User: The target is FabG, a 3-oxoacyl-[acyl-carrier-protein] reductase from Bacteroidota: MDNFKDKTVFVTGAGGGIGKAIALTFAKKGAHVALADVKKEFVEKVAKEIKSIGGKALALAVDVTDYASVKSAVSETINTFGSLDVAVNNAGVVGIGSIEEIDEHEWDRVLSVNAKGVFICTKAVLEVMKPQKSGAIINTASIAGKMGMAHLSHYVASKFAVIGFTNSIAKEVAETGITVNAICPGIIGTGMWRGEGGIADRWKQAGETESQSWERNKKTLIPQGVDQSAGDIADAVLFIASAPHITGQAIAVDGGMTM

The starting minibinder is: MAELLYELLDQLDEYADKSSNKRLSKSIHKFVADVREPLNSGSLSEPQIQNNALTAMIILDFADDDDDDDDDDDDDDDRRRR

Folding the sequences together gives this model.
């Protein structure tokens, strides 16, 4: 397992969920972590948590749809930590609606954050990584970047765009020592599925325990029959970030849902 | 799978009823109504049931990050990744 001691990691959407898990996991491996989120107070809490375990963190207010905002945050990261070794472009939003219900504003809202935001962050990060001739970029897509889902057409489009963009940029920078990959998480919010009163508990067939009911439902949706956690996504991100010959890929961590 | 989808739709309605994100809540209620009707009539195929269940699960994954639209001065996006 690679040690990220004294490596600098920039994470967007770092205030919660998968982004927070990625940030904490890098910090535990000795990385200096720049934490970016549109709501600075959320990443200030994560920064405090990293510092409490002896790590180094920088909390940044960043609007990923605004190139000047991202460029300023990348500059502050360099000024504070001296380099930029890994960028995890994880910020994203969701929307839901039929094709009749999604108006142009809703379309633009989702595409601006999920797709344009990845483009903006990648552009700003490469301005640093190209002169360095080193770096790893990991873009958060989704299983929705590999398959369509009804009532999610704009979200799906945005995540497919991340995968295509990742592949294209990887080809442009292939000879520079920079890798560019996408991570495609499955369904992570398993708390609603487990425990007393959860969905699995409520759908027990006659004689089933909660564990048996959850196992049956997981096998229907997840070929491996087990759910993933935000930590599982983070572990994959760390592996990909240190893998010099993995580039241009869209790697699913979904228990086989998109195989 | 139909039984799972019914439960997911109930969870979505419950989340939407409690959410302060009024735009998302309205969209979720509409989705639930639009899926529940053909589910009740038996007009959804098994692939359609499975696909709508995946949609419901994607949305419920974002339920942990319940942003309010009135939090923004003309900025109505939710930029945090779950």
């Amino acid at each position: 397992m690679d040690n990220f001691k004294d490596k600098t990691v920039f994470v967007t959407g770092a205030g919660g969920g998968i982004g927070k898990a990625i940030a904490l996991t890098f910090a535990k491996k000795g990385a200096h972590v720049a934490l970016a989120d549109v709501k600075k107070e959320f990443v200030e809490k994560v920064a405090k948590e990293i510092k409490s375990i002896g790590g180094k963190a920088l909390a940044l207010a960043v609007d990923v749809t605004d190139y000047a905002s991202v460029k300023s945050a990348v500059s502050e990261t360099i000024n504070t930590f001296g380099s930029l070794d890994v960028a995890v472009n994880n910020a994203g939003v969701v929307g839901i609606g039929s094709i009749e219900e999604i108006d142009e504003h809703e379309w633009d809202r989702v595409l601006s954050v999920n797709a344009k935001g990845v483009f903006i962050c990648t552009k700003a990060v490469l301005e640093v990584m190209k002169p360095q001739k080193s770096g790893a970029i990991i873009n958060t897509a989704s299983i929705a970047g590999k398959m369509g889902m009804a009532h999610l057409s704009h979200y799906v489009a945005s995540k497919f765009a991340v995968i295509g963009f990742t592949n294209s940029i990887a080809k442009e920078v292939a000879e520079t020592g920079i890798t560019v990959n996408a991570i495609c998480p499955g369904i992570i919010g398993t708390g609603m599925w487990r425990g007393e009163g959860g969905i699995a508990d409520r759908w027990k067939q006659a004689g089933e325990t909660e564990s048996q009911s959850w196992e049956r439902n997981k096998k229907t949706l997840i070929p491996q029959g087990v759910d993933q956690s935000a930590g599982d996504i983070a572990d994959a991100v760390l592996f990909i970030a240190s893998a010099p010959h993995i580039t241009g890929q869209a790697i699913a961590v979904d228990g086989g849902m998109t195989m | 799978m139909a039984e799972l989808l019914y439960e997911l739709l109930d969870q979505l309605d419950e989340y939407a009823d409690k959410s302060s994100n009024k735009r998302l809540s309205k969209s979720i209620h509409k989705f639930v109504a639009d899926v529940r009707e053909p589910l009740n009539s038996g007009s959804l195929s098994e692939p359609q049931i499975q696909n709508n269940a995946l949609t419901a699960m994607i949305i419920l994954d974002f339920a942990d990050d319940d942003d309010d639209d009135d939090d923004d001065d003309d900025d109505d996006d939710d930029r945090r990744r779950r």

How does it sit?

Reply: Binder helix 3 lies across FabG's Met149, Leu152, Tyr155 and Ile187. Helix 1 rests against the target's Ile199, Trp203 and Leu221, and helix 2 against its Ile96 and His151. These structures and all effects on binding are a model's educated guesses, not measurements.

User: What does Leu54→Ala + Thr55→Ile do to this binder?

Reply: In helix 3, Leu54 grazes FabG's Met147, while Thr55 hydrogen-bonds to its Ala150 backbone. The pair is predicted to be very harmful. Ile55 keeps nonpolar contacts but cannot make that bond, a plausible cost, though shrinking Leu54 may contribute.

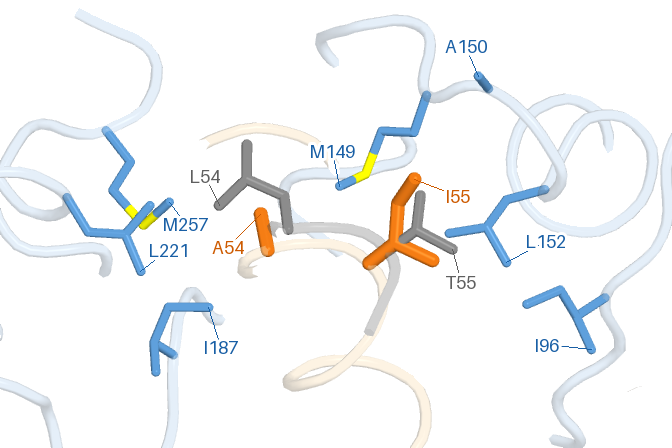
Leu54→Ala + Thr55→Ile near target Met149, Ala150 and Leu152, with old side chains gray, new ones orange and target residues blue. These views use one predicted model apiece and draw its polar contacts as dashes; a bond that most other predictions lack is treated as absent in the text.

User: And Met57→Phe + Arg81→Gln?

Reply: Met57 in helix 3 meets FabG's Ile187, Trp193 and Leu221; Arg81 in helix 4 skims its Gly92. The predicted effect is neutral, so the parent, the best design so far, stays. Phe57 keeps those partners and adds Met192, suggesting room for another large hydrophobe. Gln81 touches target Ala91.

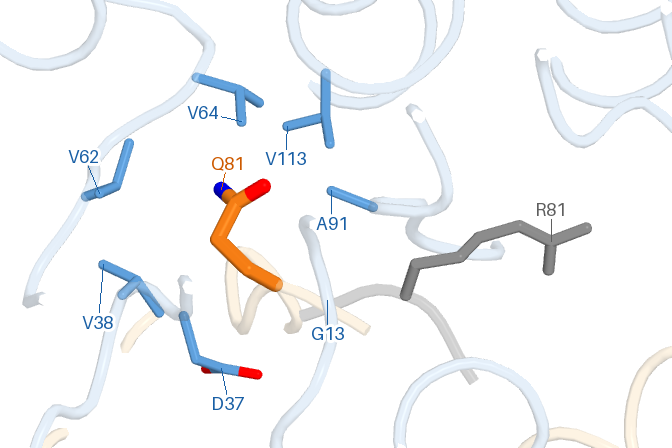
Arg81→Gln near target Asp37, Val38 and Ala91.

User: What about Asp67→Asn + Arg79→Thr?

Reply: Loop residue Asp67 has no lasting partner, and Arg79 brushes FabG's Val38. The step is predicted to be harmless. Asn67 reaches target Phe42 and Thr79 bonds to the Val94 backbone, without evident benefit.

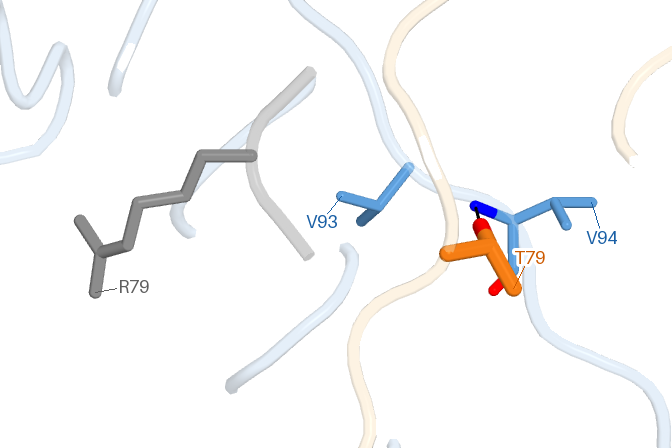
Arg79→Thr beside target Val93 and Val94.

User: How does Asp34→Asn + Thr55→Tyr fare?

Reply: Asp34 in helix 2 sits near FabG's like-charged Glu101, and Thr55 bonds to its Ala150. The modelled interaction gets weaker. Asn34 now hydrogen-bonds to Glu101, but Tyr55 loses the Ala150 bond and the binder shifts. Bulk at 55 is again the likelier culprit.

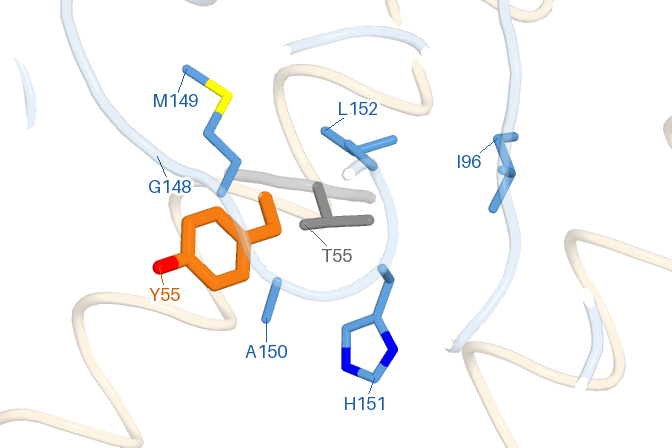
Thr55→Tyr near target Met149, Ala150 and His151.

User: Glu3→Leu + Asp71→Ser?

Reply: Glu3 in helix 1 touches FabG's Trp203, with a backbone hydrogen bond; loop residue Asp71 has no regular contact. Predicted binding holds steady. Leu3 still leans on Trp203 without the bond, which seems dispensable, and Ser71 stays free.

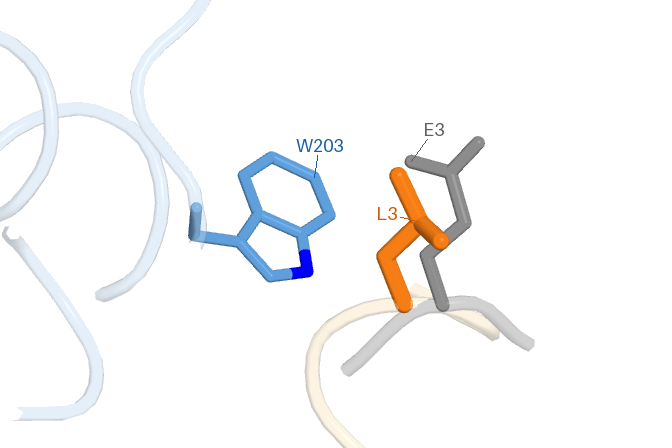
Glu3→Leu beside target Trp203.

User: And Asp71→Glu + Asp77→Gly?

Reply: Neither aspartate in this acidic stretch holds the target. The step is expected neither to help nor to hurt, probably because the replacements find no partners either.

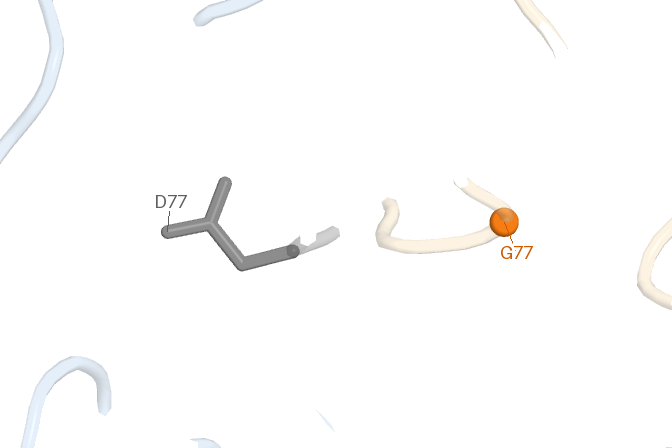
Asp77→Gly, with no target residue close enough to draw.

User: What happens with Ser27→Thr + Phe62→Pro?

Reply: Ser27 in helix 2 contacts FabG's Ile96, and Phe62 in helix 3 nestles against its Val93, Val94 and Tyr155. This is predicted to diminish binding. Thr27 keeps its contact, but Pro62 loses all three and the binder moves. Removing the aromatic ring, and perhaps disturbing the helix, probably explains it.

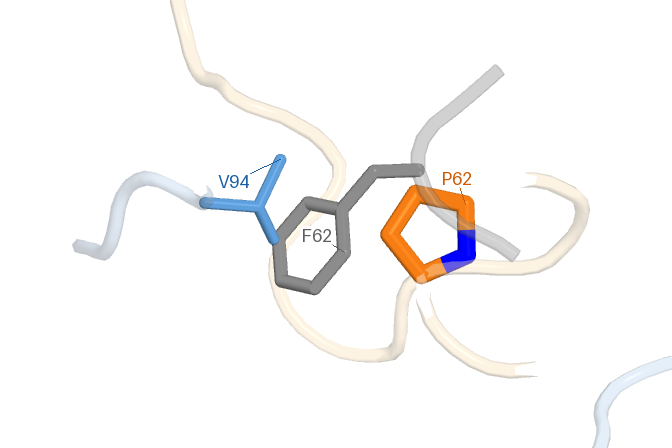
Phe62→Pro near target Val94.

User: What of Asp61→Asn + Asp76→Glu?

Reply: Asp61 in helix 3 hydrogen-bonds to FabG's backbone at Ile188 and Gly189, while Asp76 skims its His105. The modelled interaction is about unchanged. Asn61 bonds to the target's Gly186 backbone instead, so the charge may be optional. Glu76 meets target Lys39.

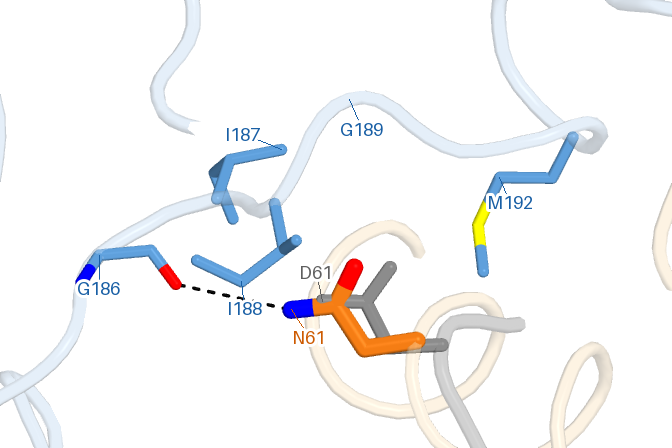
Asp61→Asn beside target Gly186, Ile188 and Gly189.

User: Asn51→Thr + Arg81→Met?

Reply: Asn51 in helix 3 bonds to FabG's Gly148 and Ala150 backbone; Arg81 only brushes its Gly92. The predicted effect is negative. Thr51 loses both bonds, Met81 makes only glancing contacts, and the binder shifts. Threonine is probably too short to replace the amide, though neither mutation is tested alone.

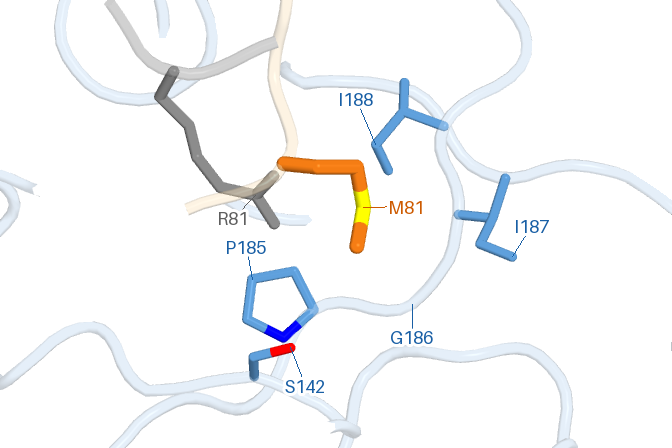
Arg81→Met near target Ser142, Gly186 and Ile187.

User: How about Gln11→Arg + Tyr15→Leu?

Reply: In helix 1, Gln11 rests on FabG's Ile199 and Tyr15 has no stable partner. The pair is predicted to boost binding, and this design becomes the parent. Leu15 reaches target Met192, while Arg11 lightly touches Met192 and Arg202. Better nonpolar cover of the methionine may be responsible, but the credit cannot be divided.

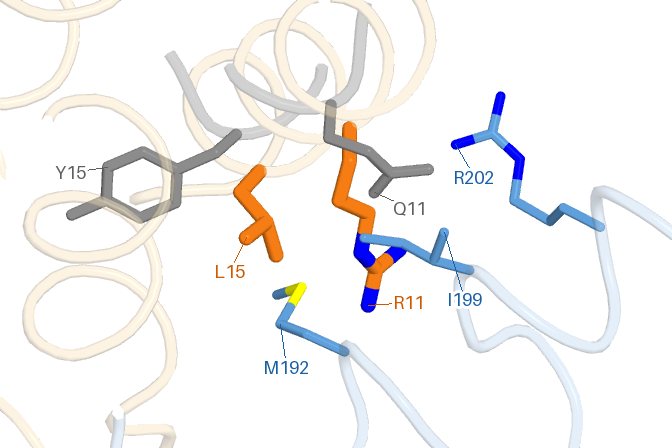
Gln11→Arg + Tyr15→Leu near target Met192, Ile199 and Arg202.

User: And Glu7→Ala + Ala53→Val on that parent?

Reply: Glu7 in helix 1 forms a salt bridge with FabG's Arg202 and touches its Trp203; Ala53 in helix 3 has no partner. The change is predicted to be harmless, though it isn't kept. Ala7 gives up the bridge and Val53 gains no contact, so that charge pair seems to contribute little.

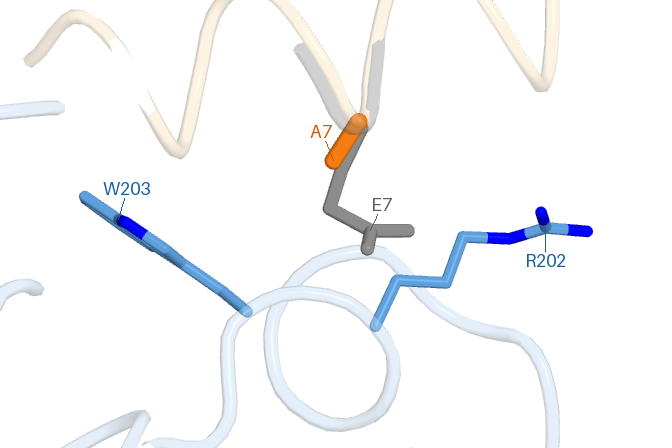
Glu7→Ala near target Arg202 and Trp203.

User: What does Leu24→Met + Asp61→Leu do?

Reply: Leu24 in helix 2 grazes FabG's Val94 and Ile96, and Asp61 bonds to its Ile188 backbone. This is expected to hurt badly. Met24 settles on Val94 and Leu61 on Ile187 and Ile188, but the bond disappears and the binder shifts. Since asparagine is tolerated at 61, losing a polar partner for the target's backbone is the likely cause.

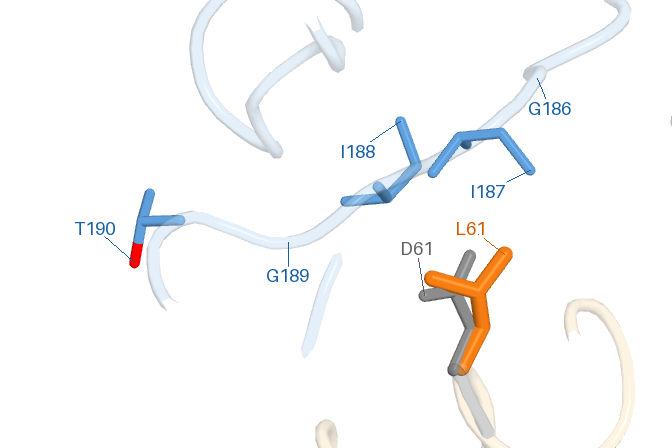
Asp61→Leu beside target Ile187, Ile188 and Gly189.

User: Asp71→Thr + Arg81→Gln?

Reply: Asp71 is unengaged, and Arg81 skims FabG's Gly16, Gly17 and Gly92. The predicted effect is negligible, and the parent stays. Thr71 remains free and Gln81 makes only faint contacts, so neither appears to carry the interface.

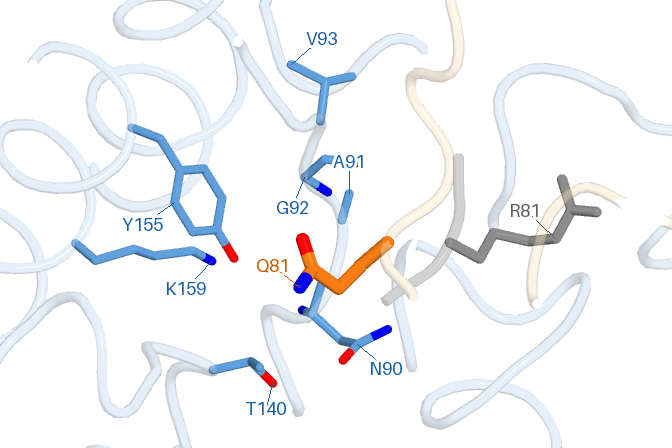
Arg81→Gln near target Asn90, Ala91 and Gly92.

User: And Thr55→Ser + Asp69→Tyr?

Reply: Thr55 bonds to FabG's Ala150 and touches its Leu152, while loop residue Asp69 brushes its Phe42. The modelled interaction gets stronger, and both mutations are kept. Ser55 preserves both contacts, Tyr69 spreads over target Val38, Lys39 and Phe42, and the binder repositions. The new aromatic contact, the smaller residue at 55, or both could account for it.

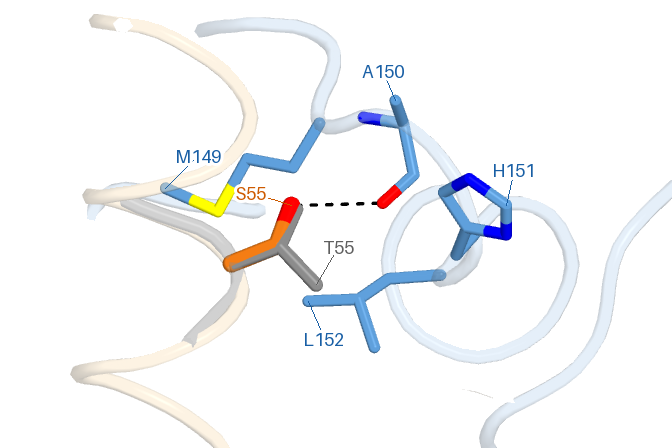
Thr55→Ser beside target Ala150 and Leu152.

User: Which design comes out best, and what does this target want?

Reply: The best carries Gln11→Arg + Tyr15→Leu + Thr55→Ser + Asp69→Tyr: MAELLYELLDRLDELADKSSNKRLSKSIHKFVADVREPLNSGSLSEPQIQNNALSAMIILDFADDDDDYDDDDDDDDDRRRR

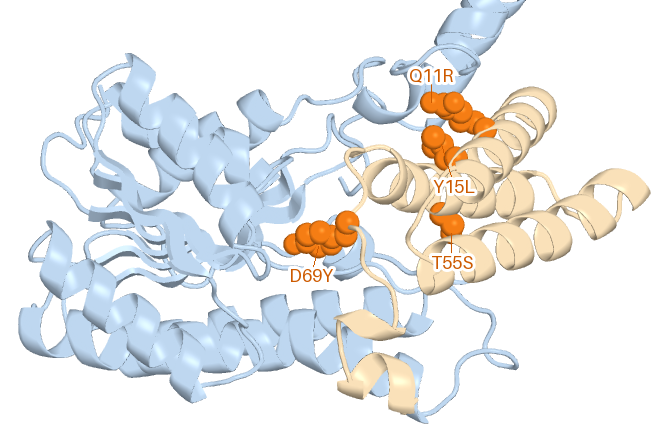
The final complex, with the target pale blue, the binder pale orange and side chains differing from the start as orange spheres.

The predictions favor a binder helix 3 that pairs polar side chains with FabG's backbone: Asn51 for Gly148 and Ala150, serine or threonine at 55 for Ala150, and aspartate or asparagine at 61 for the Gly186–Gly189 loop. Around these they favor hydrophobes: methionine or phenylalanine at 57, Ile58 against the target's Leu152 and Ile187, and Phe62 against its Val93, Val94 and Tyr155.

Arg11 with Leu15, and Tyr69 with Ser55, are predicted to be helpful as pairs, although Leu15's contact with target Met192 is not evident in the final model. Binder positions 3, 7 and 71 look tolerant. Judging from paired mutations, the predictions disfavor bulky residues at 55, leucine at 61, threonine at 51 and proline at 62.